User: The target is a Phage-Barnase-EndoU-ColicinE5/D-RelE like nuclease 2 domain-containing protein from Candidatus Nomurabacteria.

Target sequence: MTSMFDSKNCCLITKNYNGKPTVFTKKQFDLKSKQRPELREKGILDRIKATVEKPSFIYEDYTDRKNRFAYYLYEYKINGKIRYMKVVLVYKKNYLFIITAFRPDYVKERNKTKLLYGTDIE

Starting nanobody, numbered sequentially along the chain: EVQLQASGGGLVQPGGSLRLSCAASGITVSDYYMSWYRQAPGKQREVVATILNSGDTFYQDSVEGRFTISRDMAKNTVYLQMNSLKPEDTAVYFCNAYRRSGGRLNYWGQGTQVTVSS

The predicted pose of the binder on its target:
Amino acid sequence: MTSMFDSKNCCLITKNYNGKPTVFTKKQFDLKSKQRPELREKGILDRIKATVEKPSFIYEDYTDRKNRFAYYLYEYKINGKIRYMKVVLVYKKNYLFIITAFRPDYVKERNKTKLLYGTDIE
Amino acid sequence: EVQLQASGGGLVQPGGSLRLSCAASGITVSDYYMSWYRQAPGKQREVVATILNSGDTFYQDSVEGRFTISRDMAKNTVYLQMNSLKPEDTAVYFCNAYRRSGGRLNYWGQGTQVTVSS
């Protein structure tokens, strides 16, 4: 077991829905929390964990960066609009690296990239 | 010219196994996301399994643990091992090659029929 998978370096250590080790490092979390207000919410790491472990659906990320994927978890519906937690990850050889998380206004990948898992009903 | 030749379908009893093959020419399978899709009568085509160029895999919930996607680089061929087959797996199965770089390339093979019935 490597030091990169311990509580000194990571704010979240989990496994994705297929059992592949998945981490959110403290360094990356701190960097992204300056940009994403959602990362400053209480309980956000539990929501990120749930999204990684049991996503509603997964798309190839809309950017042209390789090995990057968008995990979505349904959260709620307000005024006919469905809201999701979105977690962006990079697939490394032996683990998944969480880049960021937020609640997008829409599913940006819909009809633009490949749906890899689950069902996107909207 | 890109060709994806799917084969290995057939009639099998519930609980049985089949292995589908997708022989590719005109592309190298490891440069593409290779997928199996299926389409049952009256239903939309759905992704069943995908293997990324990295070797990572994605499976639809209904087949997880029963189906395995794999590839053989020397034969430039993708496989779908289907175990513990159920009547609801009855469909035409299609091989697909997808790559976003280079103009978002998307190639389809002809289907192979899988029928699971007693």

All structures and binding effects here are computed predictions, with no experimental measurements behind them.

What does the binder swap Arg100Tyr do?

Model: Predicted binding is much weaker. Arg100, in CDR3, forms salt bridges with target Glu60 and Asp64 and hydrogen bonds to the backbone of target Asp61 and Thr63. The variant cannot be placed reliably, plausibly because tyrosine brings no positive charge to this acidic patch.

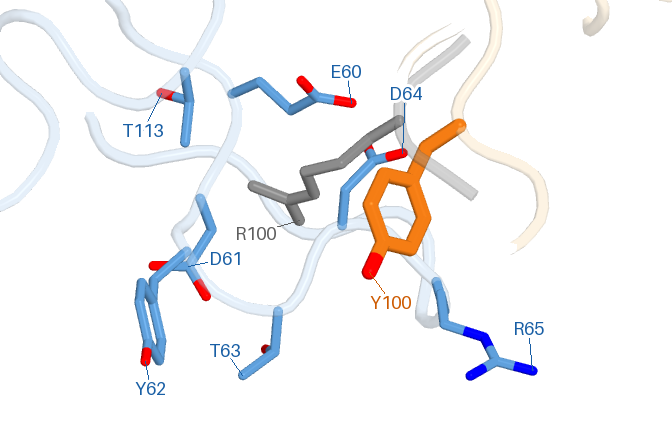
Arg100Tyr near target Glu60 and Asp64, with the old side chain gray, the new one orange and target residues blue. Here and below, any dashes link polar atoms that lie close in one sampled model; the description keeps to bonds found in a majority of the models.

User: Back on the starting design, what about Phe58Tyr/Arg100His?

Model: Predicted affinity falls, and the binding position is uncertain. Phe58, in CDR2, rests against target Ile58, Phe69, Tyr91 and Leu116. An added hydroxyl may suit that greasy surface poorly, while histidine is shorter than arginine and mostly neutral. Either swap could be responsible.

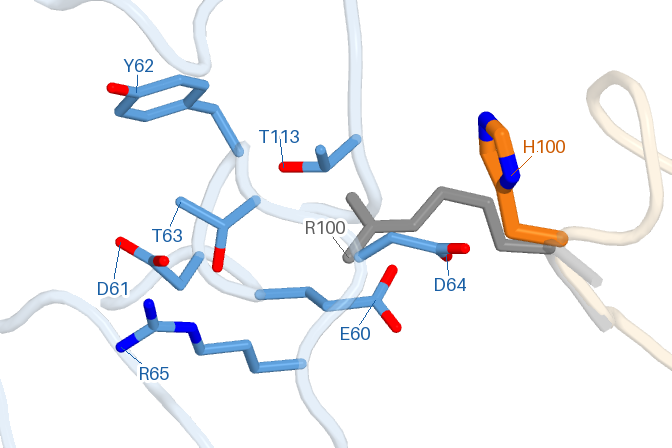
Arg100His, overlaid on the earlier pose, with target Glu60 and Asp64.

User: And Asn53Pro/Phe58Ile?

Model: The pair is predicted to be very damaging, leaving no dependable arrangement. Asn53, in CDR2, has no consistent target contact, though proline could alter the loop. Isoleucine removes the aromatic ring at binder position 58, a likely cost that this step does not isolate.

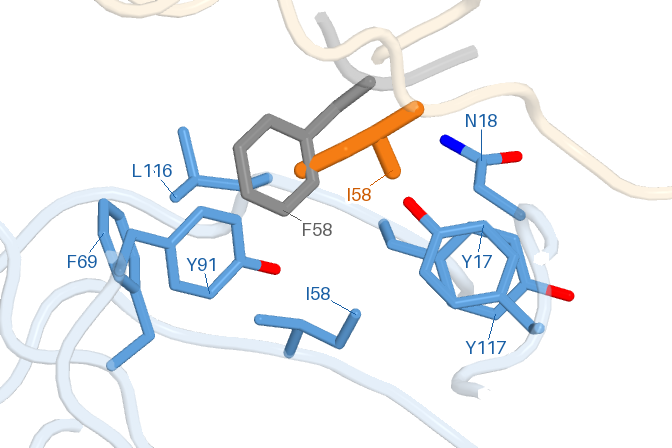
Phe58Ile with target Ile58, Phe69, Tyr91 and Leu116.

User: How does Leu52Arg/Arg104Thr fare?

Model: The modelled interaction gets much weaker, with no clear pose. Leu52, in CDR2, lies against target Phe69, whereas Arg104, in CDR3, only grazes target Lys112 and Thr113. Putting a charge into a nonpolar contact may hurt, but the two effects cannot be separated.

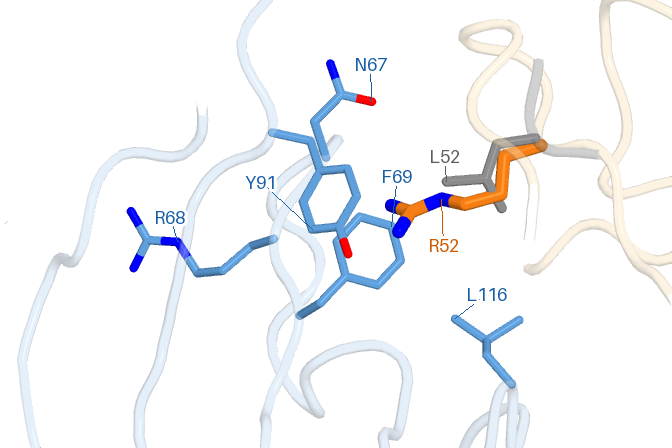
Leu52Arg, overlaid on the earlier pose, with target Arg68 and Phe69.

User: What happens with Tyr33Phe/Ser35Val/Asp56Pro?

Model: Predicted affinity falls sharply, and the new contacts are unresolved. In CDR1, Tyr33 hydrogen bonds to target Glu60 and Ser35 to target Lys114. In CDR2, Asp56 forms a salt bridge with target Lys20. The swaps remove the polar groups behind all these bonds.

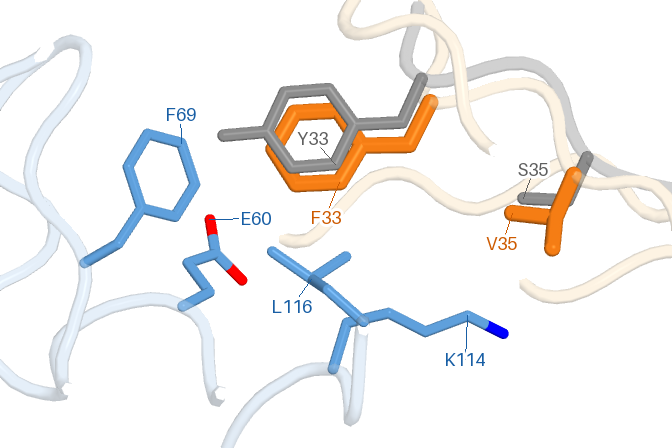
Tyr33Phe/Ser35Val with target Glu60 and Lys114.

User: What about Phe58Leu alone?

Model: It is predicted to bind far more weakly, with no trustworthy placement. Leucine is still hydrophobic, so the patch around target Phe69 and Tyr91 seems to need the reach and flat face of the ring.

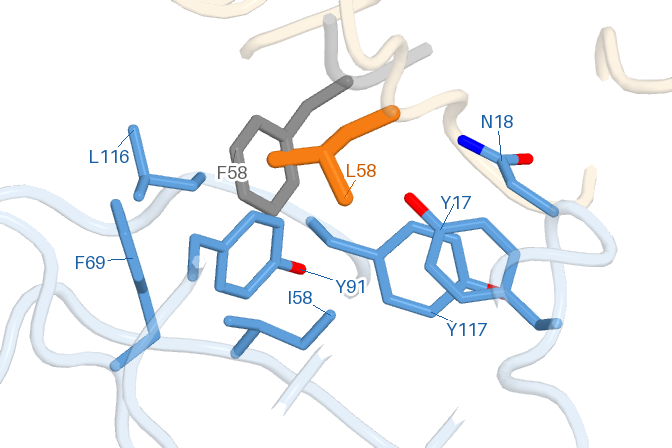
Phe58Leu with target Ile58, Phe69, Tyr91 and Leu116.

User: And Tyr33Leu?

Model: Predicted binding is much weaker, so the starting design remains the current lead. Binder Tyr33 touches target Glu60 and Phe69 as well as hydrogen bonding to the glutamate. Leucine's contacts are uncertain, but it has neither the ring nor the hydroxyl.

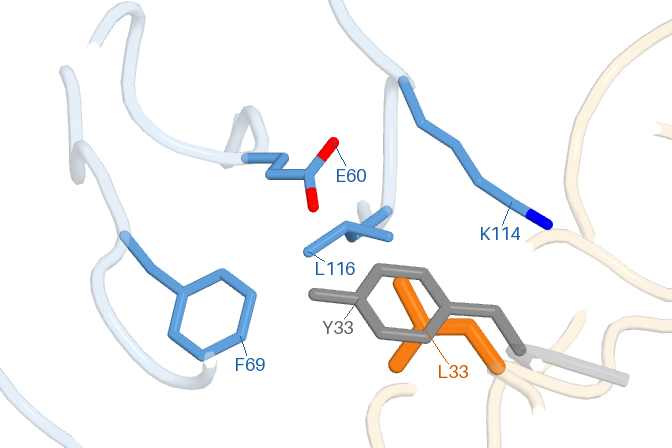
Tyr33Leu with target Glu60 and Phe69.

User: What does Asp56Leu/Tyr59Phe do?

Model: The modelled interaction gets stronger, and this becomes the current lead. Binder Asp56 pairs with target Lys20 and touches Tyr91; leucine gives up the salt bridge and lies against both target Phe69 and Tyr91. Position 59, also in CDR2, only brushes target Tyr17 and Tyr117 before and after.

Elsewhere, binder Tyr33 gains contact with target Lys114, binder Asn96 hydrogen bonds to that lysine, and binder Arg104 bonds to the backbone of target Asn111. Binder Tyr98 loses its bond to target Glu60. Better coverage of the aromatic patch is a plausible explanation, though neither swap is tested alone.

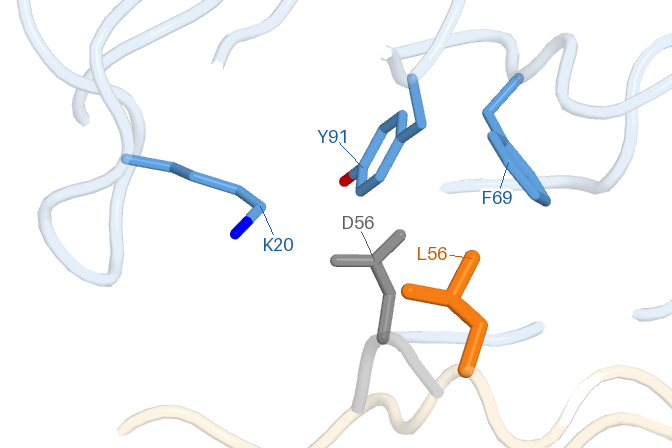
Asp56Leu with target Lys20, Phe69 and Tyr91.

User: On that design, what about Ser54Asp?

Model: The swap is predicted to be tolerated, with binding about unchanged, and is not kept. Ser54, in CDR2, has no regular partner, while aspartate hydrogen bonds to target Asn67. The bond may only repay the cost of drawing a charge away from water.

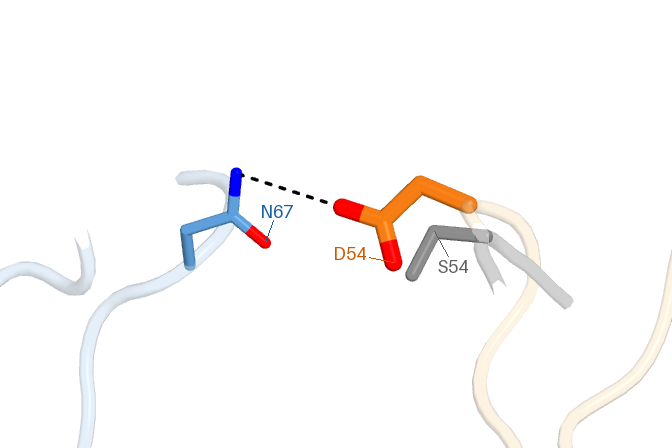
Ser54Asp with target Asn67.

User: And Tyr33Met/Ser35Tyr/Arg100Asp?

Model: Predicted affinity falls steeply, and no convincing complex emerges. The swaps disturb the binder's links to target Glu60 and Lys114 together. Aspartate may be repelled where arginine forms salt bridges, and tyrosine may crowd the space serine occupies.

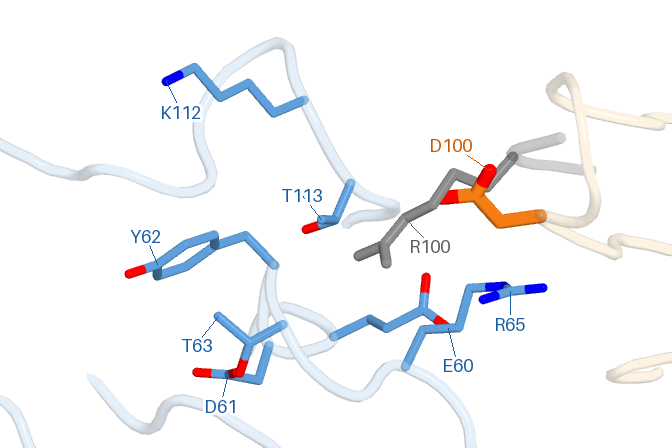
Arg100Asp with target Glu60, Asp61 and Thr63.

User: How about Ser54Asn/Leu56Asp/Phe59Tyr?

Model: This variant is predicted to bind much more weakly. Binder Asn54 finds no lasting partner, and Tyr59 stays marginal. Binder Asp56 regains target Lys20 but loses the contact with Phe69. Binder Tyr98 recovers its bond to target Glu60, while Arg104 lets go of target Asn111 and Lys112. The result fits a preference for the binder's Leu56 and Phe59 together, although Asn54 may add to the loss.

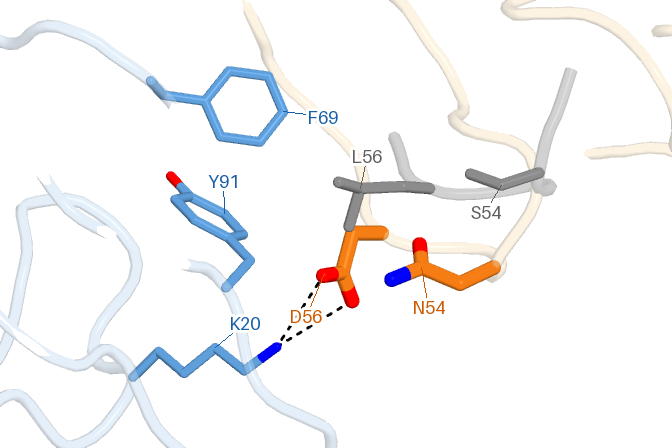
Ser54Asn/Leu56Asp with target Lys20, Phe69 and Tyr91.

User: What does Leu52Trp do?

Model: It is predicted to be severely damaging. Leucine sits against target Phe69, and the much larger tryptophan may not fit there, though without a reliable pose crowding remains an inference.

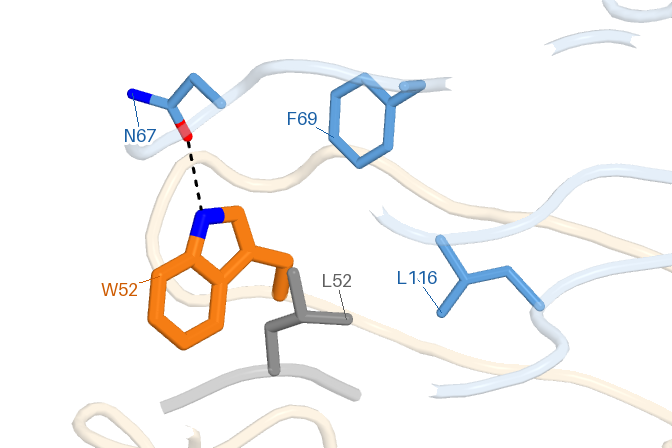
Leu52Trp with target Asn67, Phe69 and Leu116.

User: And Tyr98Trp?

Model: Predicted affinity rises, and Trp98 joins the current lead. Both residues at this CDR3 position rest on target Thr113 and Lys114. The larger ring may cover them better, but the unchanged partners do not explain the gain.

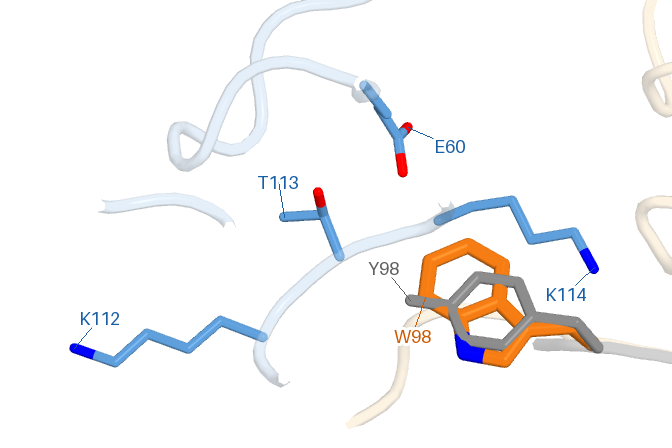
Tyr98Trp with target Glu60, Thr113 and Lys114.

User: What about Phe58Thr?

Model: The modelled interaction gets far weaker, and the placement becomes doubtful. Small, polar threonine probably cannot replace the ring spanning target Phe69, Tyr91 and Leu116.

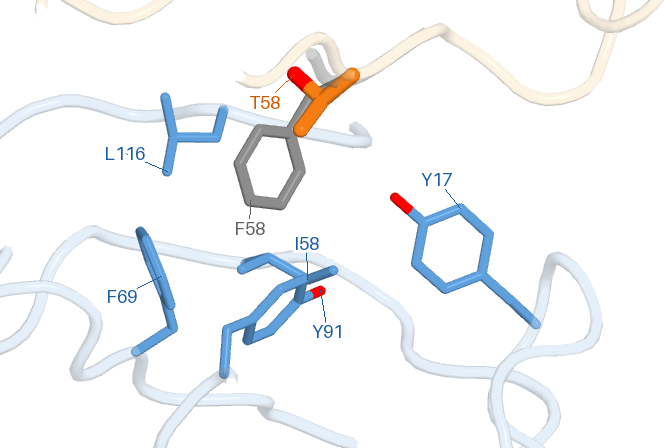
Phe58Thr, overlaid on the earlier pose, with target Phe69, Tyr91 and Leu116.

User: How does Leu52Tyr/Arg104Tyr fare?

Model: Predicted binding is much weaker, with no settled geometry. In the current lead, Leu52 meets target Phe69, and Arg104 only skims target Asn111 and Lys112. Excess bulk at binder position 52 would match the tryptophan result, but the second swap may also matter.

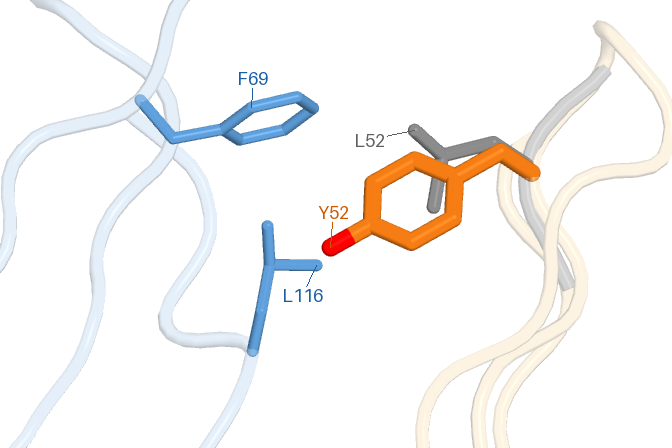
Leu52Tyr, overlaid on the earlier pose, with target Phe69 and Leu116.

User: What happens with Asn53Pro/Trp98Tyr/Asn106Asp?

Model: It is predicted to bind more tightly and becomes the current lead. Where binder Trp98 lies on target Thr113 and Lys114, tyrosine contacts Glu60 and Lys114 and hydrogen bonds to the glutamate. Binder Tyr33 also gains contact with target Leu116, and binder Phe58 with target Ile58, while binder Arg104 bonds to the backbone of target Thr113.

Binder positions 53 and 106, in CDR2 and CDR3, make no stable target contact before or after. Yet Tyr98 merely restores an earlier residue, so one or both of the other swaps probably help indirectly, perhaps by shaping the loops. That also points to Phe58Ile as the likelier problem in the earlier proline step.

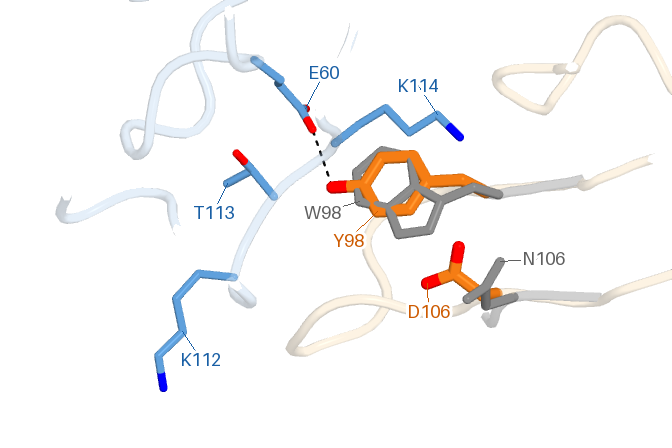
Trp98Tyr/Asn106Asp with target Glu60, Thr113 and Lys114.

User: From there, what about Tyr33Val/Phe59Tyr/Tyr98Ile?

Model: Predicted affinity falls a long way, and the pose is unreliable. Binder Tyr33 and Tyr98 both hydrogen bond to target Glu60 and lean on Lys114, and neither valine nor isoleucine can supply those bonds. Binder Phe59 hardly reaches target Tyr117, so its share is unclear.

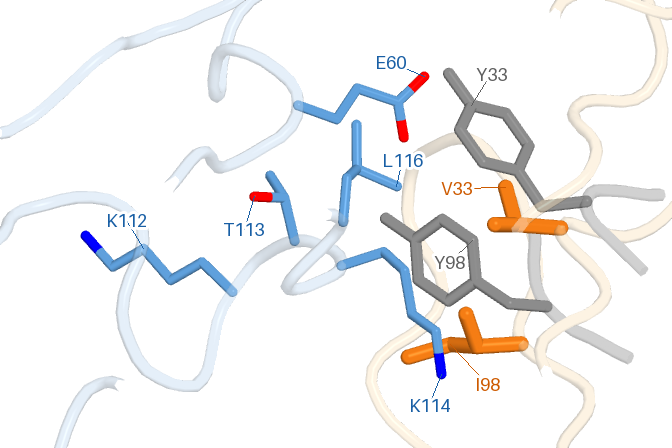
Tyr33Val/Tyr98Ile with target Glu60, Lys114 and Leu116.

User: And Tyr33His/Arg104Tyr?

Model: Together they are predicted to be highly damaging, leaving the contacts undefined. Histidine may be too short to copy tyrosine's bond to target Glu60 and its packing against Lys114 and Leu116. Replacing binder Arg104 may also cost the bond to the backbone of target Thr113.

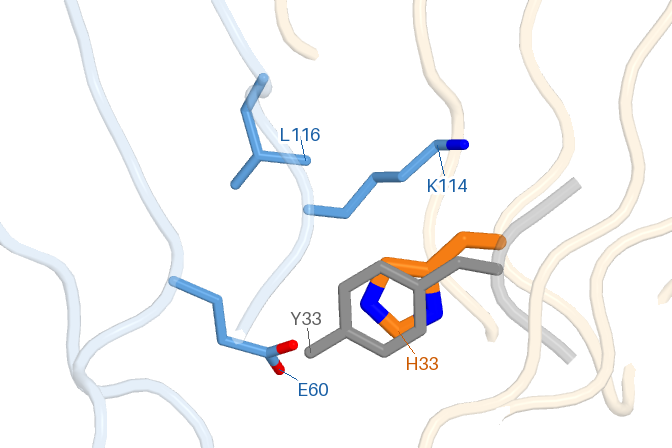
Tyr33His with target Glu60, Lys114 and Leu116.

User: What does Phe58Leu/Phe59Tyr do?

Model: The modelled interaction gets much weaker, with no credible pose. Binder Phe58 covers target Ile58, Phe69, Tyr91 and Leu116, while its neighbor is peripheral. Phe58Leu alone causes a large predicted loss in the starting design, making it the likelier cause here.

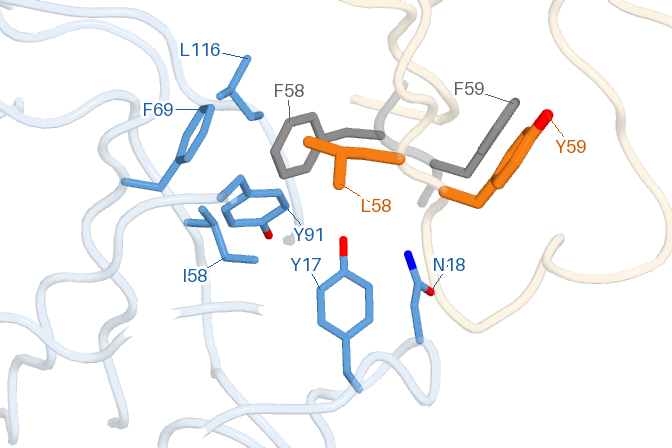
Phe58Leu/Phe59Tyr with target Tyr17, Ile58, Phe69 and Tyr91.

User: Which design comes out best overall, and what does this target want?

Model: The best design carries Asn53Pro/Asp56Leu/Tyr59Phe/Asn106Asp. It is predicted to bind much more tightly than the start, with moderate confidence in the modelled interface.

Final sequence: EVQLQASGGGLVQPGGSLRLSCAASGITVSDYYMSWYRQAPGKQREVVATILPSGLTFFQDSVEGRFTISRDMAKNTVYLQMNSLKPEDTAVYFCNAYRRSGGRLDYWGQGTQVTVSS

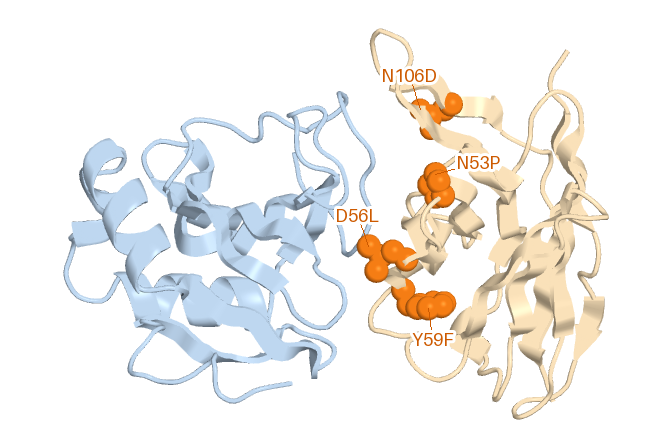
The final complex, with the target pale blue, the binder pale orange and side chains that differ from the start as orange spheres.

The predictions favor a closely fitted, nonpolar CDR2 over target Ile58, Phe69, Tyr91 and Leu116. That means phenylalanine at binder position 58, a moderately sized leucine at 52, and Leu56 together with Phe59.

They also favor polar partners for the target's charges. Binder Arg100 offers a long, positive side chain to target Glu60 and Asp64, and binder Tyr33 offers a ring and hydroxyl to Glu60. Binder Ser35, Tyr37 and Asn96 hydrogen bond to target Lys114, against which binder position 98 can place either tyrosine or tryptophan. Binder Pro53 and Asp106 are favored as a pair, for reasons the direct contacts do not reveal.

The predictions argue against shrinking the binder's Phe58, adding bulk at 52, removing the positive charge at 100 or replacing Tyr33. An extra hydrogen bond, as at binder position 54, need not raise predicted affinity.